Client: Which surface of the divalent ion tolerance protein CutA, from Alphaproteobacteria, does my nanobody cover?

Target: MSGHAETPALIWCPFPDEESALSAVNTLLDEGLAACGNLLPGMTSVFVWNGEKDTAREFGLLVKTNAALLDAAVGRLAELHPYETPAVLGWRCDAGAPDTVAWLARIGAPQC

Starting nanobody: EVQLVESGGGLVQAGGSLRLSCVASGIDIGGKAHAWYRQPPGNERDWVATIYRDNINYADSVKGRFTVSRDNAKNTLYLQMNSLEPEDTATYYCWDYAKKIWGQGTLVTVSS

Predicted complex (target, then binder):
Amino acid sequence: MSGHAETPALIWCPFPDEESALSAVNTLLDEGLAACGNLLPGMTSVFVWNGEKDTAREFGLLVKTNAALLDAAVGRLAELHPYETPAVLGWRCDAGAPDTVAWLARIGAPQC
Amino acid sequence: EVQLVESGGGLVQAGGSLRLSCVASGIDIGGKAHAWYRQPPGNERDWVATIYRDNINYADSVKGRFTVSRDNAKNTLYLQMNSLEPEDTATYYCWDYAKKIWGQGTLVTVSS
């Protein structure tokens, strides 16, 4: 058995505002590195920075892509991000609905 | 007009080597993600490798045997195939993720 669909993958990254998140995901789409992104407003981030606990209101960005593009998309998103050291994390999906898997594999090339 | 043209395919003995080229026109390969795919006879296309800038990923079945490189001055993507096996017999295609364009393909036949 020869073919396999490219495994779906997700990327998570907080952003300071909607405009920067939207600009970043649109660039990933234009460059063919991702299929879509979901912007999640109303997020409260809790973190430690320079030894001090703090909170911030941020936007979550969830990017949908596939395994063939994952490393490239993570790296590109970090470049596009307004923070100096953004928290960009990606992972391969263990499962997906069949139509979703087929859709994300089409970033990697549609079947003929 | 955007085009990808593969060349370099042919008949080779098992254990041999072959280098494929994909010449692009109408796009700059250095700024976008590209891939090699292959279609074995009677089967669907399989992902082989993806390149975006300095990020290169390979399918497990070709790791250590195949190498992707590119020459930005010639706007050409290469696939060096070493230690070829009969299972590598396929038509090899170049893919542009941003424009969603295939090349015409080049046939590689590996005899035992």
């Amino acid at each position: 058995m020869s073919g396999h669909a490219e495994t779906p993958a997700l990327i998570w990254c907080p952003f300071p505002d909607e405009e920067s998140a939207l600009s970043a995901v649109n660039t990933l789409l234009d460059e063919g590195l991702a299929a879509c992104g979901n912007l999640l407003p109303g997020m409260t981030s809790v973190f430690v920075w320079n030894g001090e606990k703090d909170t911030a209101r941020e936007f979550g960005l969830l990017v949908k892509t596939n395994a063939a593009l994952l490393d490239a998309a993570v790296g590109r998103l970090a470049e596009l991000h307004p923070y100096e050291t953004p928290a960009v994390l990606g992972w391969r999906c263990d499962a997906g609905a069949p139509d979703t898997v087929a859709w994300l594999a089409r970033i990697g090339a549609p079947q003929c | 007009e955007v085009q990808l043209v593969e060349s370099g395919g042919g008949l080779v003995q098992a254990g041999g080597s072959l280098r494929l080229s994909c010449v692009a026109s109408g796009i700059d390969i250095g700024g976008k993600a590209h891939a090699w795919y292959r279609q074995p006879p009677g089967n669907e296309r399989d992902w082989v490798a993806t390149i975006y800038r300095d990020n290169i990923n390979y399918a497990d079945s070709v790791k250590g045997r195949f190498t992707v490189s590119r020459d930005n001055a010639k706007n050409t993507l290469y696939l060096q195939m070493n230690s070829l096996e009969p299972e590598d017999t396929a038509t090899y295609y170049c893919w542009d993720y941003a424009k969603k364009i295939w090349g015409q393909g080049t046939l590689v036949t590996v005899s035992s």

Consultant: It covers a helix end around the target's Glu31, a helix face from Ala68 to Glu79, and a loop around Gly108. Numbering runs sequentially along each chain, without an antibody scheme. All structures here, and all gains or losses in binding, are computed rather than measured. Each trial is compared with the working design, the best so far.

Client: The first trial changes arginine 53 to tyrosine. This CDR2 arginine forms a salt bridge with the target's Glu79, close to the like charge of Arg76. Is it correct that the variant should outperform the start?

Consultant: Incorrect; it is predicted to underperform, and no reliable pose emerges. Tyrosine removes the like charge but also the salt bridge, which seems to matter more.

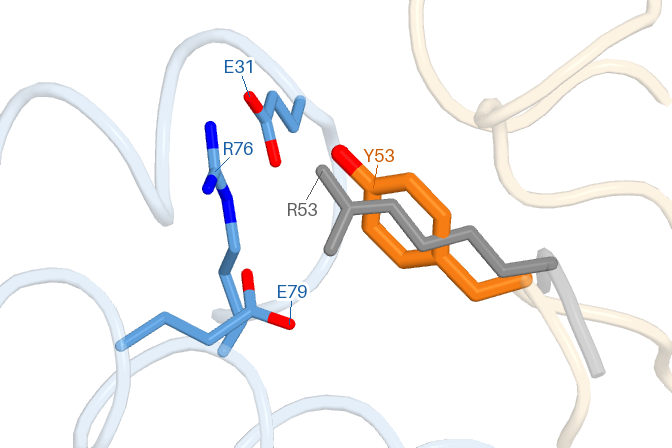
Arginine 53 to tyrosine on the earlier pose, with the old side chain gray, the new one orange and target Glu31, Arg76 and Glu79 blue. Only one of the repeated predictions is pictured each time, with dashes for its possible hydrogen bonds; the description keeps to bonds found in a majority of the models.

Client: Would I regret ordering tyrosine 52 to glutamate with asparagine 55 to arginine? In CDR2, Tyr52 hydrogen-bonds to the target's Glu31 and Arg76 and lies against Leu33 and Ala72, while Asn55 rests on Asp71 and Ala72.

Consultant: Probably; predicted binding gets worse, with no dependable placement. Losing the ring and bringing an acid near the target's Glu31 could both hurt, but the two edits can't be separated here.

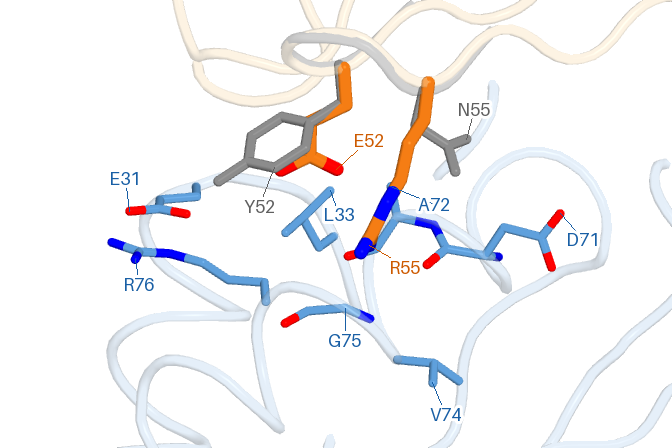
Tyrosine 52 to glutamate and asparagine 55 to arginine on the earlier pose, near target Glu31, Asp71 and Arg76.

Client: What's the verdict on lysine 32 to arginine, in CDR1? The lysine leans on the target's Glu31.

Consultant: Favourable: predicted binding improves greatly, and this becomes the working design. Arg32 only grazes the target's Asp30 and Glu31, so its own contacts don't explain the gain. Elsewhere, binder Ala33 gains a backbone-to-backbone hydrogen bond with Glu31, Tyr37 meets the target's Arg106, and Thr50 meets Leu69, while binder Ala98 eases off Glu31. The nanobody may simply seat better.

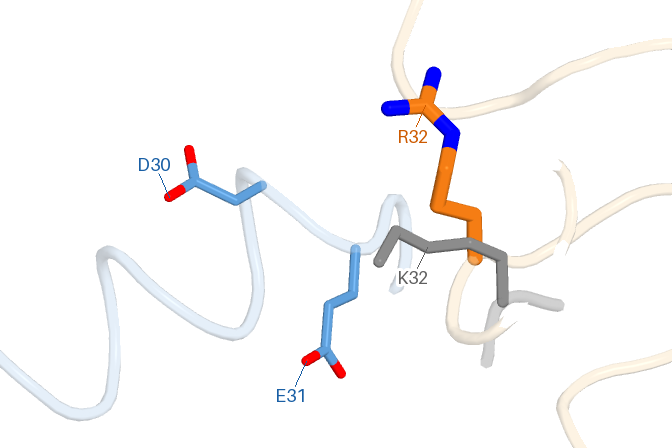
Lysine 32 to arginine, beside target Asp30 and Glu31.

Client: Is threonine 50 to leucine with tyrosine 52 to alanine predicted to strengthen or weaken binding? Thr50, in CDR2, sits on the target's Leu69, and Tyr52 bridges Glu31 and Arg76.

Consultant: To weaken it greatly. The nanobody adopts a different pose, with Leu50 on the target's Gly32 and Leu33, and Ala52 on Ala68 and Leu69. Alanine can't supply the tyrosine's hydrogen bonds, though the bulkier leucine may share the blame.

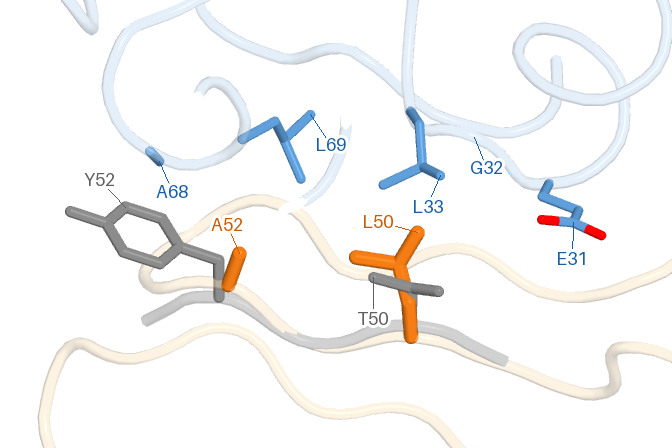
Threonine 50 to leucine and tyrosine 52 to alanine, with the old binder laid onto the new pose, near target Gly32, Leu33, Ala68 and Leu69.

Client: I need at least the working design's predicted binding. Does arginine 53 to lysine with alanine 98 to leucine clear that bar? Arg53 pairs with the target's Glu79, and Ala98, in CDR3, skims Leu29 through Gly32.

Consultant: No, it falls far short in the predictions and finds no convincing pose. Lysine keeps the charge but has less reach, and leucine may crowd the target's helix end. Either could be responsible.

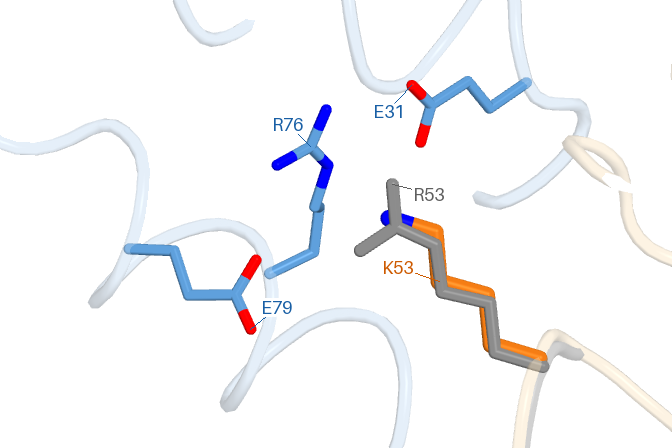
Arginine 53 to lysine on the earlier pose, with target Glu31, Arg76 and Glu79.

Client: True or false: glycine 31 to lysine with arginine 53 to phenylalanine would cost binding. Gly31, in CDR1, just brushes the target's Glu31, and Arg53 holds the salt bridge.

Consultant: True, much predicted binding is lost, and the placement is uncertain. Phenylalanine can't pair with the target's Glu79, and replacing glycine may also restrict CDR1.

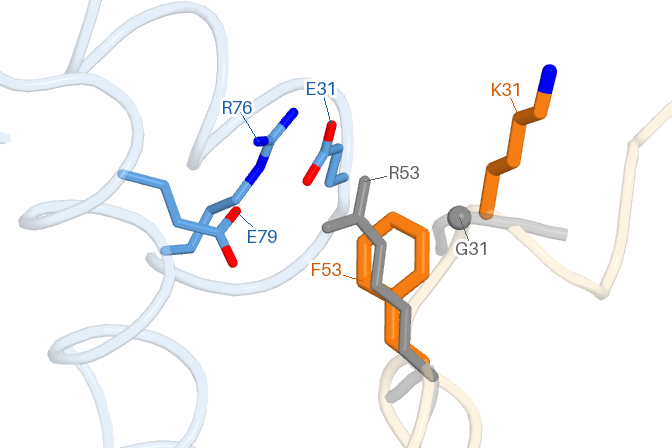
Glycine 31 to lysine and arginine 53 to phenylalanine on the earlier pose, near target Glu31, Arg76 and Glu79.

Client: Is it correct to expect isoleucine 56 to threonine with asparagine 57 to aspartate to outperform the working design? In CDR2, Ile56 has no lasting target contact, and Asn57 hydrogen-bonds to the backbone of the target's Ala68.

Consultant: Correct; it is predicted to bind better, and both edits carry forward. Thr56 still makes no regular contact, and Asp57 only skims the target's Ala67 and Ala68. Binder Arg45 gains a backbone hydrogen bond to the target's Arg106, and Arg53 settles against Arg76, while Thr50 leaves Leu69. The benefit may be indirect, and neither edit can be credited alone.

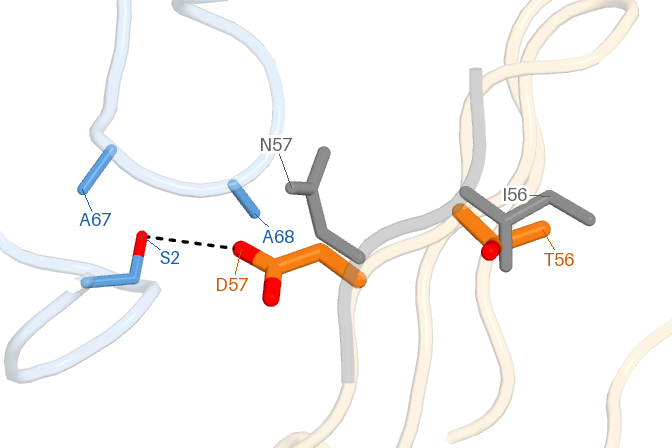
Isoleucine 56 to threonine and asparagine 57 to aspartate, near target Ser2, Ala67 and Ala68.

Client: Would I regret arginine 53 to glutamine? The arginine now lies along the target's Arg76 as well as pairing with Glu79.

Consultant: Probably; predicted binding gets much worse, with no trustworthy pose. Glutamine is polar but shorter and uncharged, so hydrogen-bonding ability alone seems insufficient here.

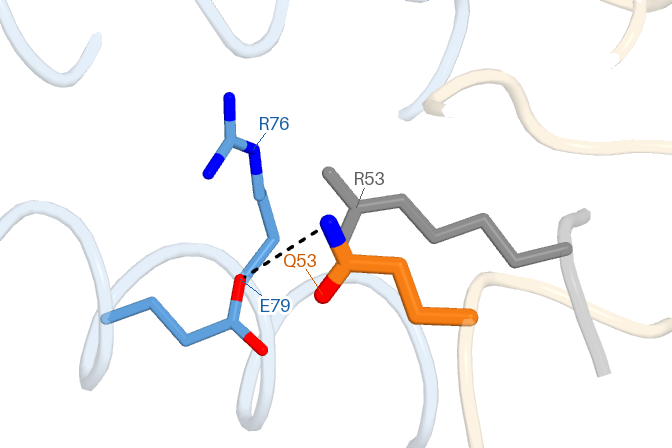
Arginine 53 to glutamine, with target Arg76 and Glu79.

Client: What's the verdict on threonine 50 to histidine? The threonine now rests against the target's Ala68.

Consultant: Unfavourable, with far weaker predicted binding and no settled pose. A ring may be too bulky this close to the target's helix, which would also fit the earlier result with leucine.

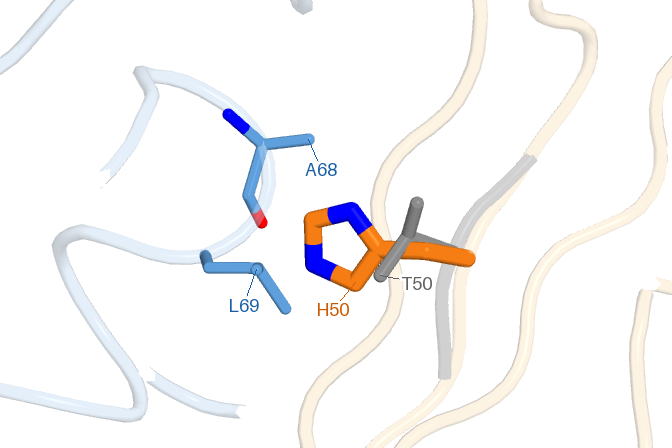
Threonine 50 to histidine on the earlier pose, beside target Ala68 and Leu69.

Client: Should arginine 32 to glutamine strengthen or weaken binding? The arginine makes only glancing contact with the target's Asp30 and Glu31.

Consultant: It is predicted to weaken it sharply, and the complex has no reliable arrangement. A positive charge near those two acids probably helps even without close contact.

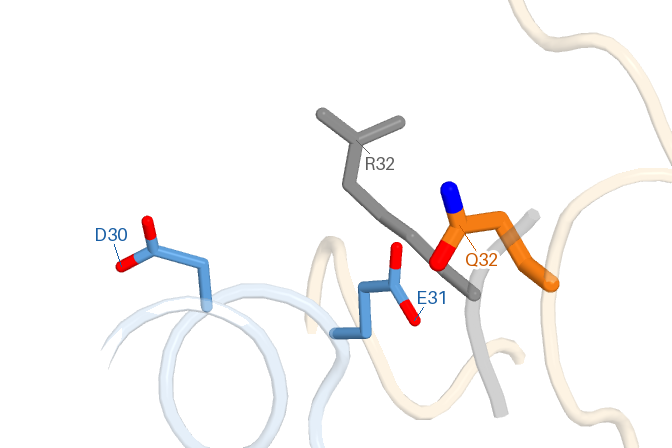
Arginine 32 to glutamine, beside target Asp30 and Glu31.

Client: Does tyrosine 52 to arginine with aspartate 57 to asparagine at least match the working design? Tyr52 hydrogen-bonds to the target's Glu31 and Arg76, and Asp57 grazes Ala67 and Ala68.

Consultant: No, it is predicted to fall far short. The pose shifts: Arg52 lies on the target's Ala72 and Arg76 and pairs with Glu79, while Asn57 bonds to the Ala67 backbone. Despite some new contacts elsewhere, binder Ala33 loses its bond to Glu31, and Tyr37 and Arg45 lose the target's Arg106. The new salt bridge apparently can't compensate. Asn57 was present in earlier working designs, so Arg52 is the likelier culprit.

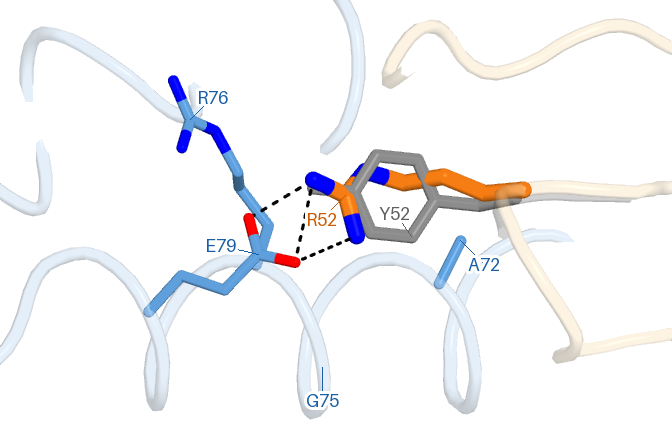
Tyrosine 52 to arginine, with the old binder laid onto the new pose, near target Ala72, Arg76 and Glu79.

Client: True or false: arginine 53 to alanine with aspartate 57 to glutamate would cost binding. Arg53 engages the target's Arg76 and Glu79, while Asp57 sits lightly by Ala67 and Ala68.

Consultant: True, and the predicted loss is large. Ala53 makes no lasting contact, and Glu57 approaches the like charge of the target's Asp71. Either could hurt, though earlier trials point to the missing arginine.

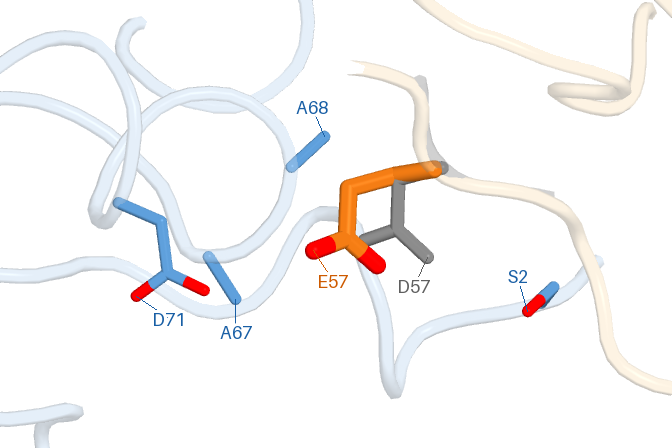
Aspartate 57 to glutamate, near target Ala67, Ala68 and Asp71.

Client: Is it correct that arginine 53 to lysine with lysine 100 to tyrosine should outperform the working design? Arg53 pairs with the target's Glu79, and Lys100, in CDR3, rests on Gly108.

Consultant: Incorrect; it is predicted to underperform. Tyr100 lies against the target's Ile107 and Gly108, but binder Arg45 loses its bond to Arg106. Lys53 stays near the target's positive Arg76 without bridging to Glu79, suggesting that charge alone can't replace arginine's shape.

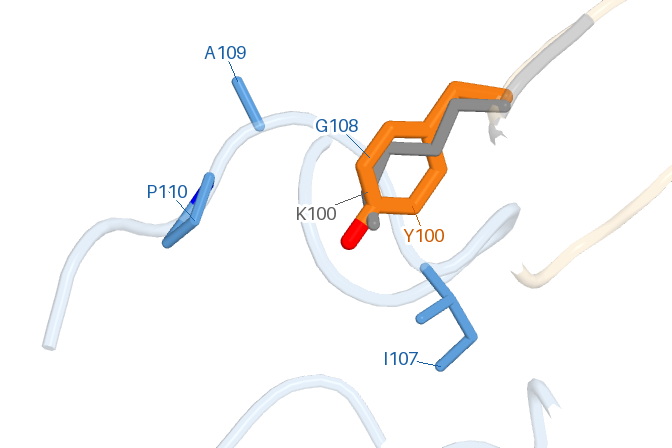
Lysine 100 to tyrosine, beside target Ile107 through Pro110.

Client: Would I regret glycine 31 to aspartate with arginine 53 to glycine? Gly31 lightly meets the target's Glu31, and Arg53 reaches past Arg76 to Glu79.

Consultant: Probably; predicted binding is far worse, and no clear pose appears. The pair removes the salt bridge and adds an acid near the target's Glu31, both plausible penalties.

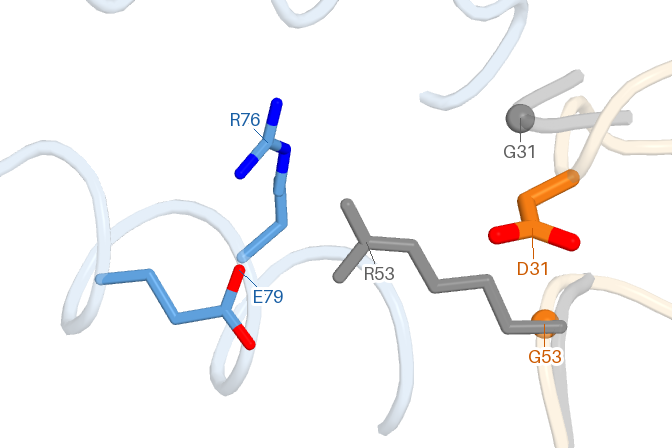
Glycine 31 to aspartate and arginine 53 to glycine on the earlier pose, with target Arg76 and Glu79.

Client: What's the verdict on tyrosine 52 to glutamate by itself? Besides its hydrogen bonds, the tyrosine lies against the target's Glu31, Leu33 and Ala72.

Consultant: Unfavourable, with much weaker predicted binding. The nanobody docks differently, with Glu52 on the target's Ala67 and paired with Arg92. This isolates position 52, and suggests that the original site needs both a ring for its nonpolar surface and a hydroxyl for its charged edges.

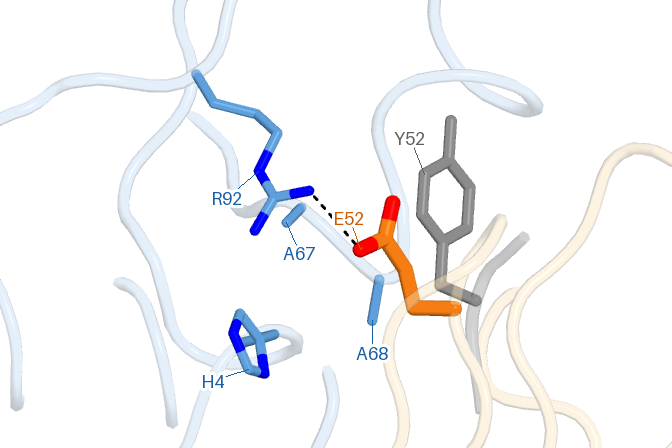
Tyrosine 52 to glutamate, with the old binder laid onto the new pose, near target Ala67 and Arg92.

Client: Is threonine 50 to arginine with tyrosine 97 to phenylalanine expected to strengthen or weaken binding? Thr50 contacts the target's Ala68, and Tyr97, in CDR3, nestles among Gly32, Leu69, Arg106 and Ile107.

Consultant: Expected to weaken it greatly, with no credible pose. Crowding at position 50 would fit the leucine and histidine results, so the value of Tyr97's hydroxyl remains unknown.

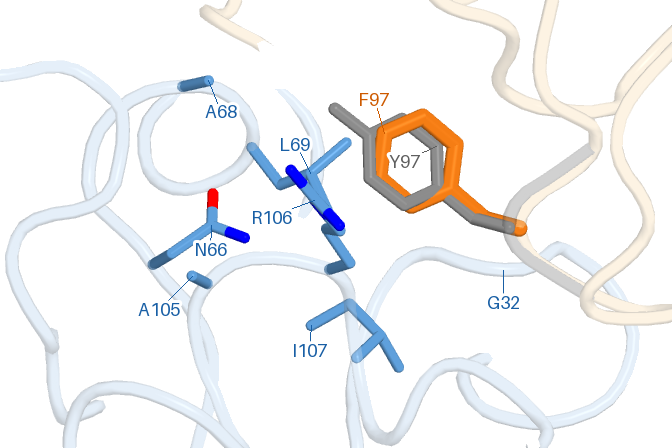
Tyrosine 97 to phenylalanine on the earlier pose, among target Gly32, Leu69, Arg106 and Ile107.

Client: Does arginine 53 to tyrosine with lysine 100 to phenylalanine keep up with the working design? The old residues contact the target's Arg76 and Glu79, and Gly108, respectively.

Consultant: No, its predicted binding falls far short, and its position is unresolved. Tyr53 already fares poorly alone, so this says little about Phe100.

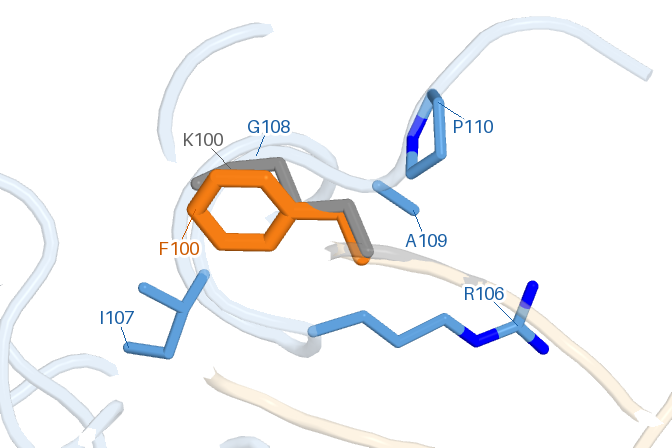
Lysine 100 to phenylalanine on the earlier pose, beside target Arg106 through Pro110.

Client: True or false: aspartate 57 to glutamate with lysine 99 to alanine would cost binding. Asp57 skims the target's Ala67 and Ala68, while Lys99, in CDR3, has no consistent contact.

Consultant: False; it gains predicted binding and becomes the working design. Glu57 rests on the target's Ala68 despite the nearby negative Asp71, and Ala99 makes no regular contact. The longer side chain may fit better, though either edit could be responsible. This also suggests that Ala53 drives the earlier loss with Glu57.

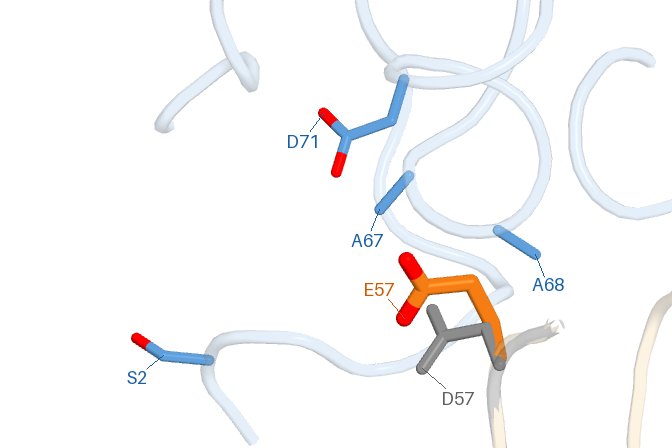
Aspartate 57 to glutamate, with target Ser2, Ala67, Ala68 and Asp71.

Client: Is it correct that arginine 32 to lysine with lysine 100 to glutamine should outperform the working design? Arg32 brushes the target's Asp30 and Glu31, and Lys100 lies on Gly108 and now hydrogen-bonds to the Ile107 backbone.

Consultant: Incorrect; predicted performance is on par, so the working design stays. Lys32 leans on the target's Glu31, and Gln100 keeps the Gly108 contact and bonds to the backbones of Arg106 and Ile107, while binder Arg45 loses its bond. Either positive residue seems workable at 32 in this setting, although the edits might offset each other.

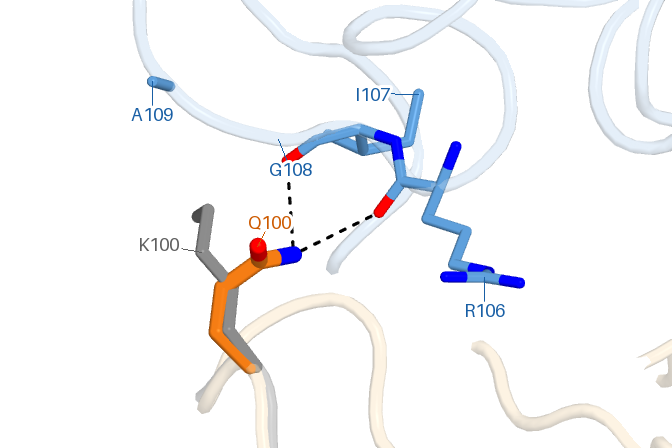
Lysine 100 to glutamine, beside target Arg106 through Ala109.

Client: Which design comes out best overall?

Consultant: The one carrying lysine 32 to arginine, isoleucine 56 to threonine, asparagine 57 to glutamate and lysine 99 to alanine. It is predicted to bind far better than the start, with a confidently modelled interface.

Final sequence: EVQLVESGGGLVQAGGSLRLSCVASGIDIGGRAHAWYRQPPGNERDWVATIYRDNTEYADSVKGRFTVSRDNAKNTLYLQMNSLEPEDTATYYCWDYAAKIWGQGTLVTVSS

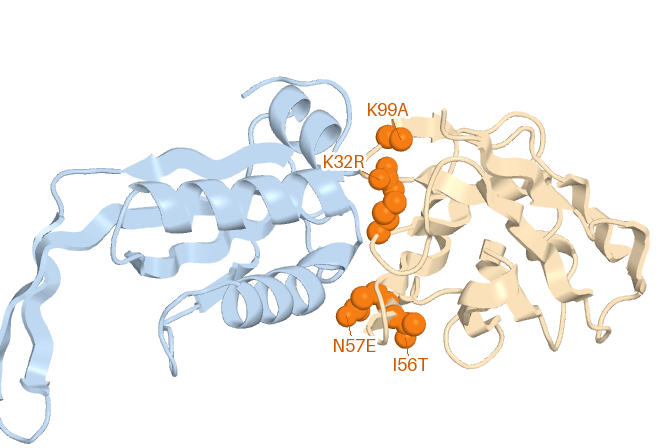
The final complex, with the target pale blue, the binder pale orange and side chains that differ from the start as orange spheres.

Client: So what does this target want from a binder?

Consultant: The predictions favor a tyrosine at binder position 52, spanning the target's Glu31 and Arg76, and an arginine at 53, reaching Glu79. They favor a positive residue at 32 near the target's Asp30 and Glu31, and a small one like threonine at 50 against Ala68. An acid suits 57, although it only improves predictions alongside other edits.

The target's Arg106 to Gly108 loop is held by binder Tyr37, Arg45, Trp95, Tyr97, Trp102 and position 100, where lysine or glutamine can bond to its backbone. Binder Trp47 covers the target's Ala5 and Ala68. Most of these are untested by edits.

The predictions argue against replacing Tyr52 or Arg53, adding bulk at 50, or removing the charge at 32, even when an edit offers a new salt bridge elsewhere.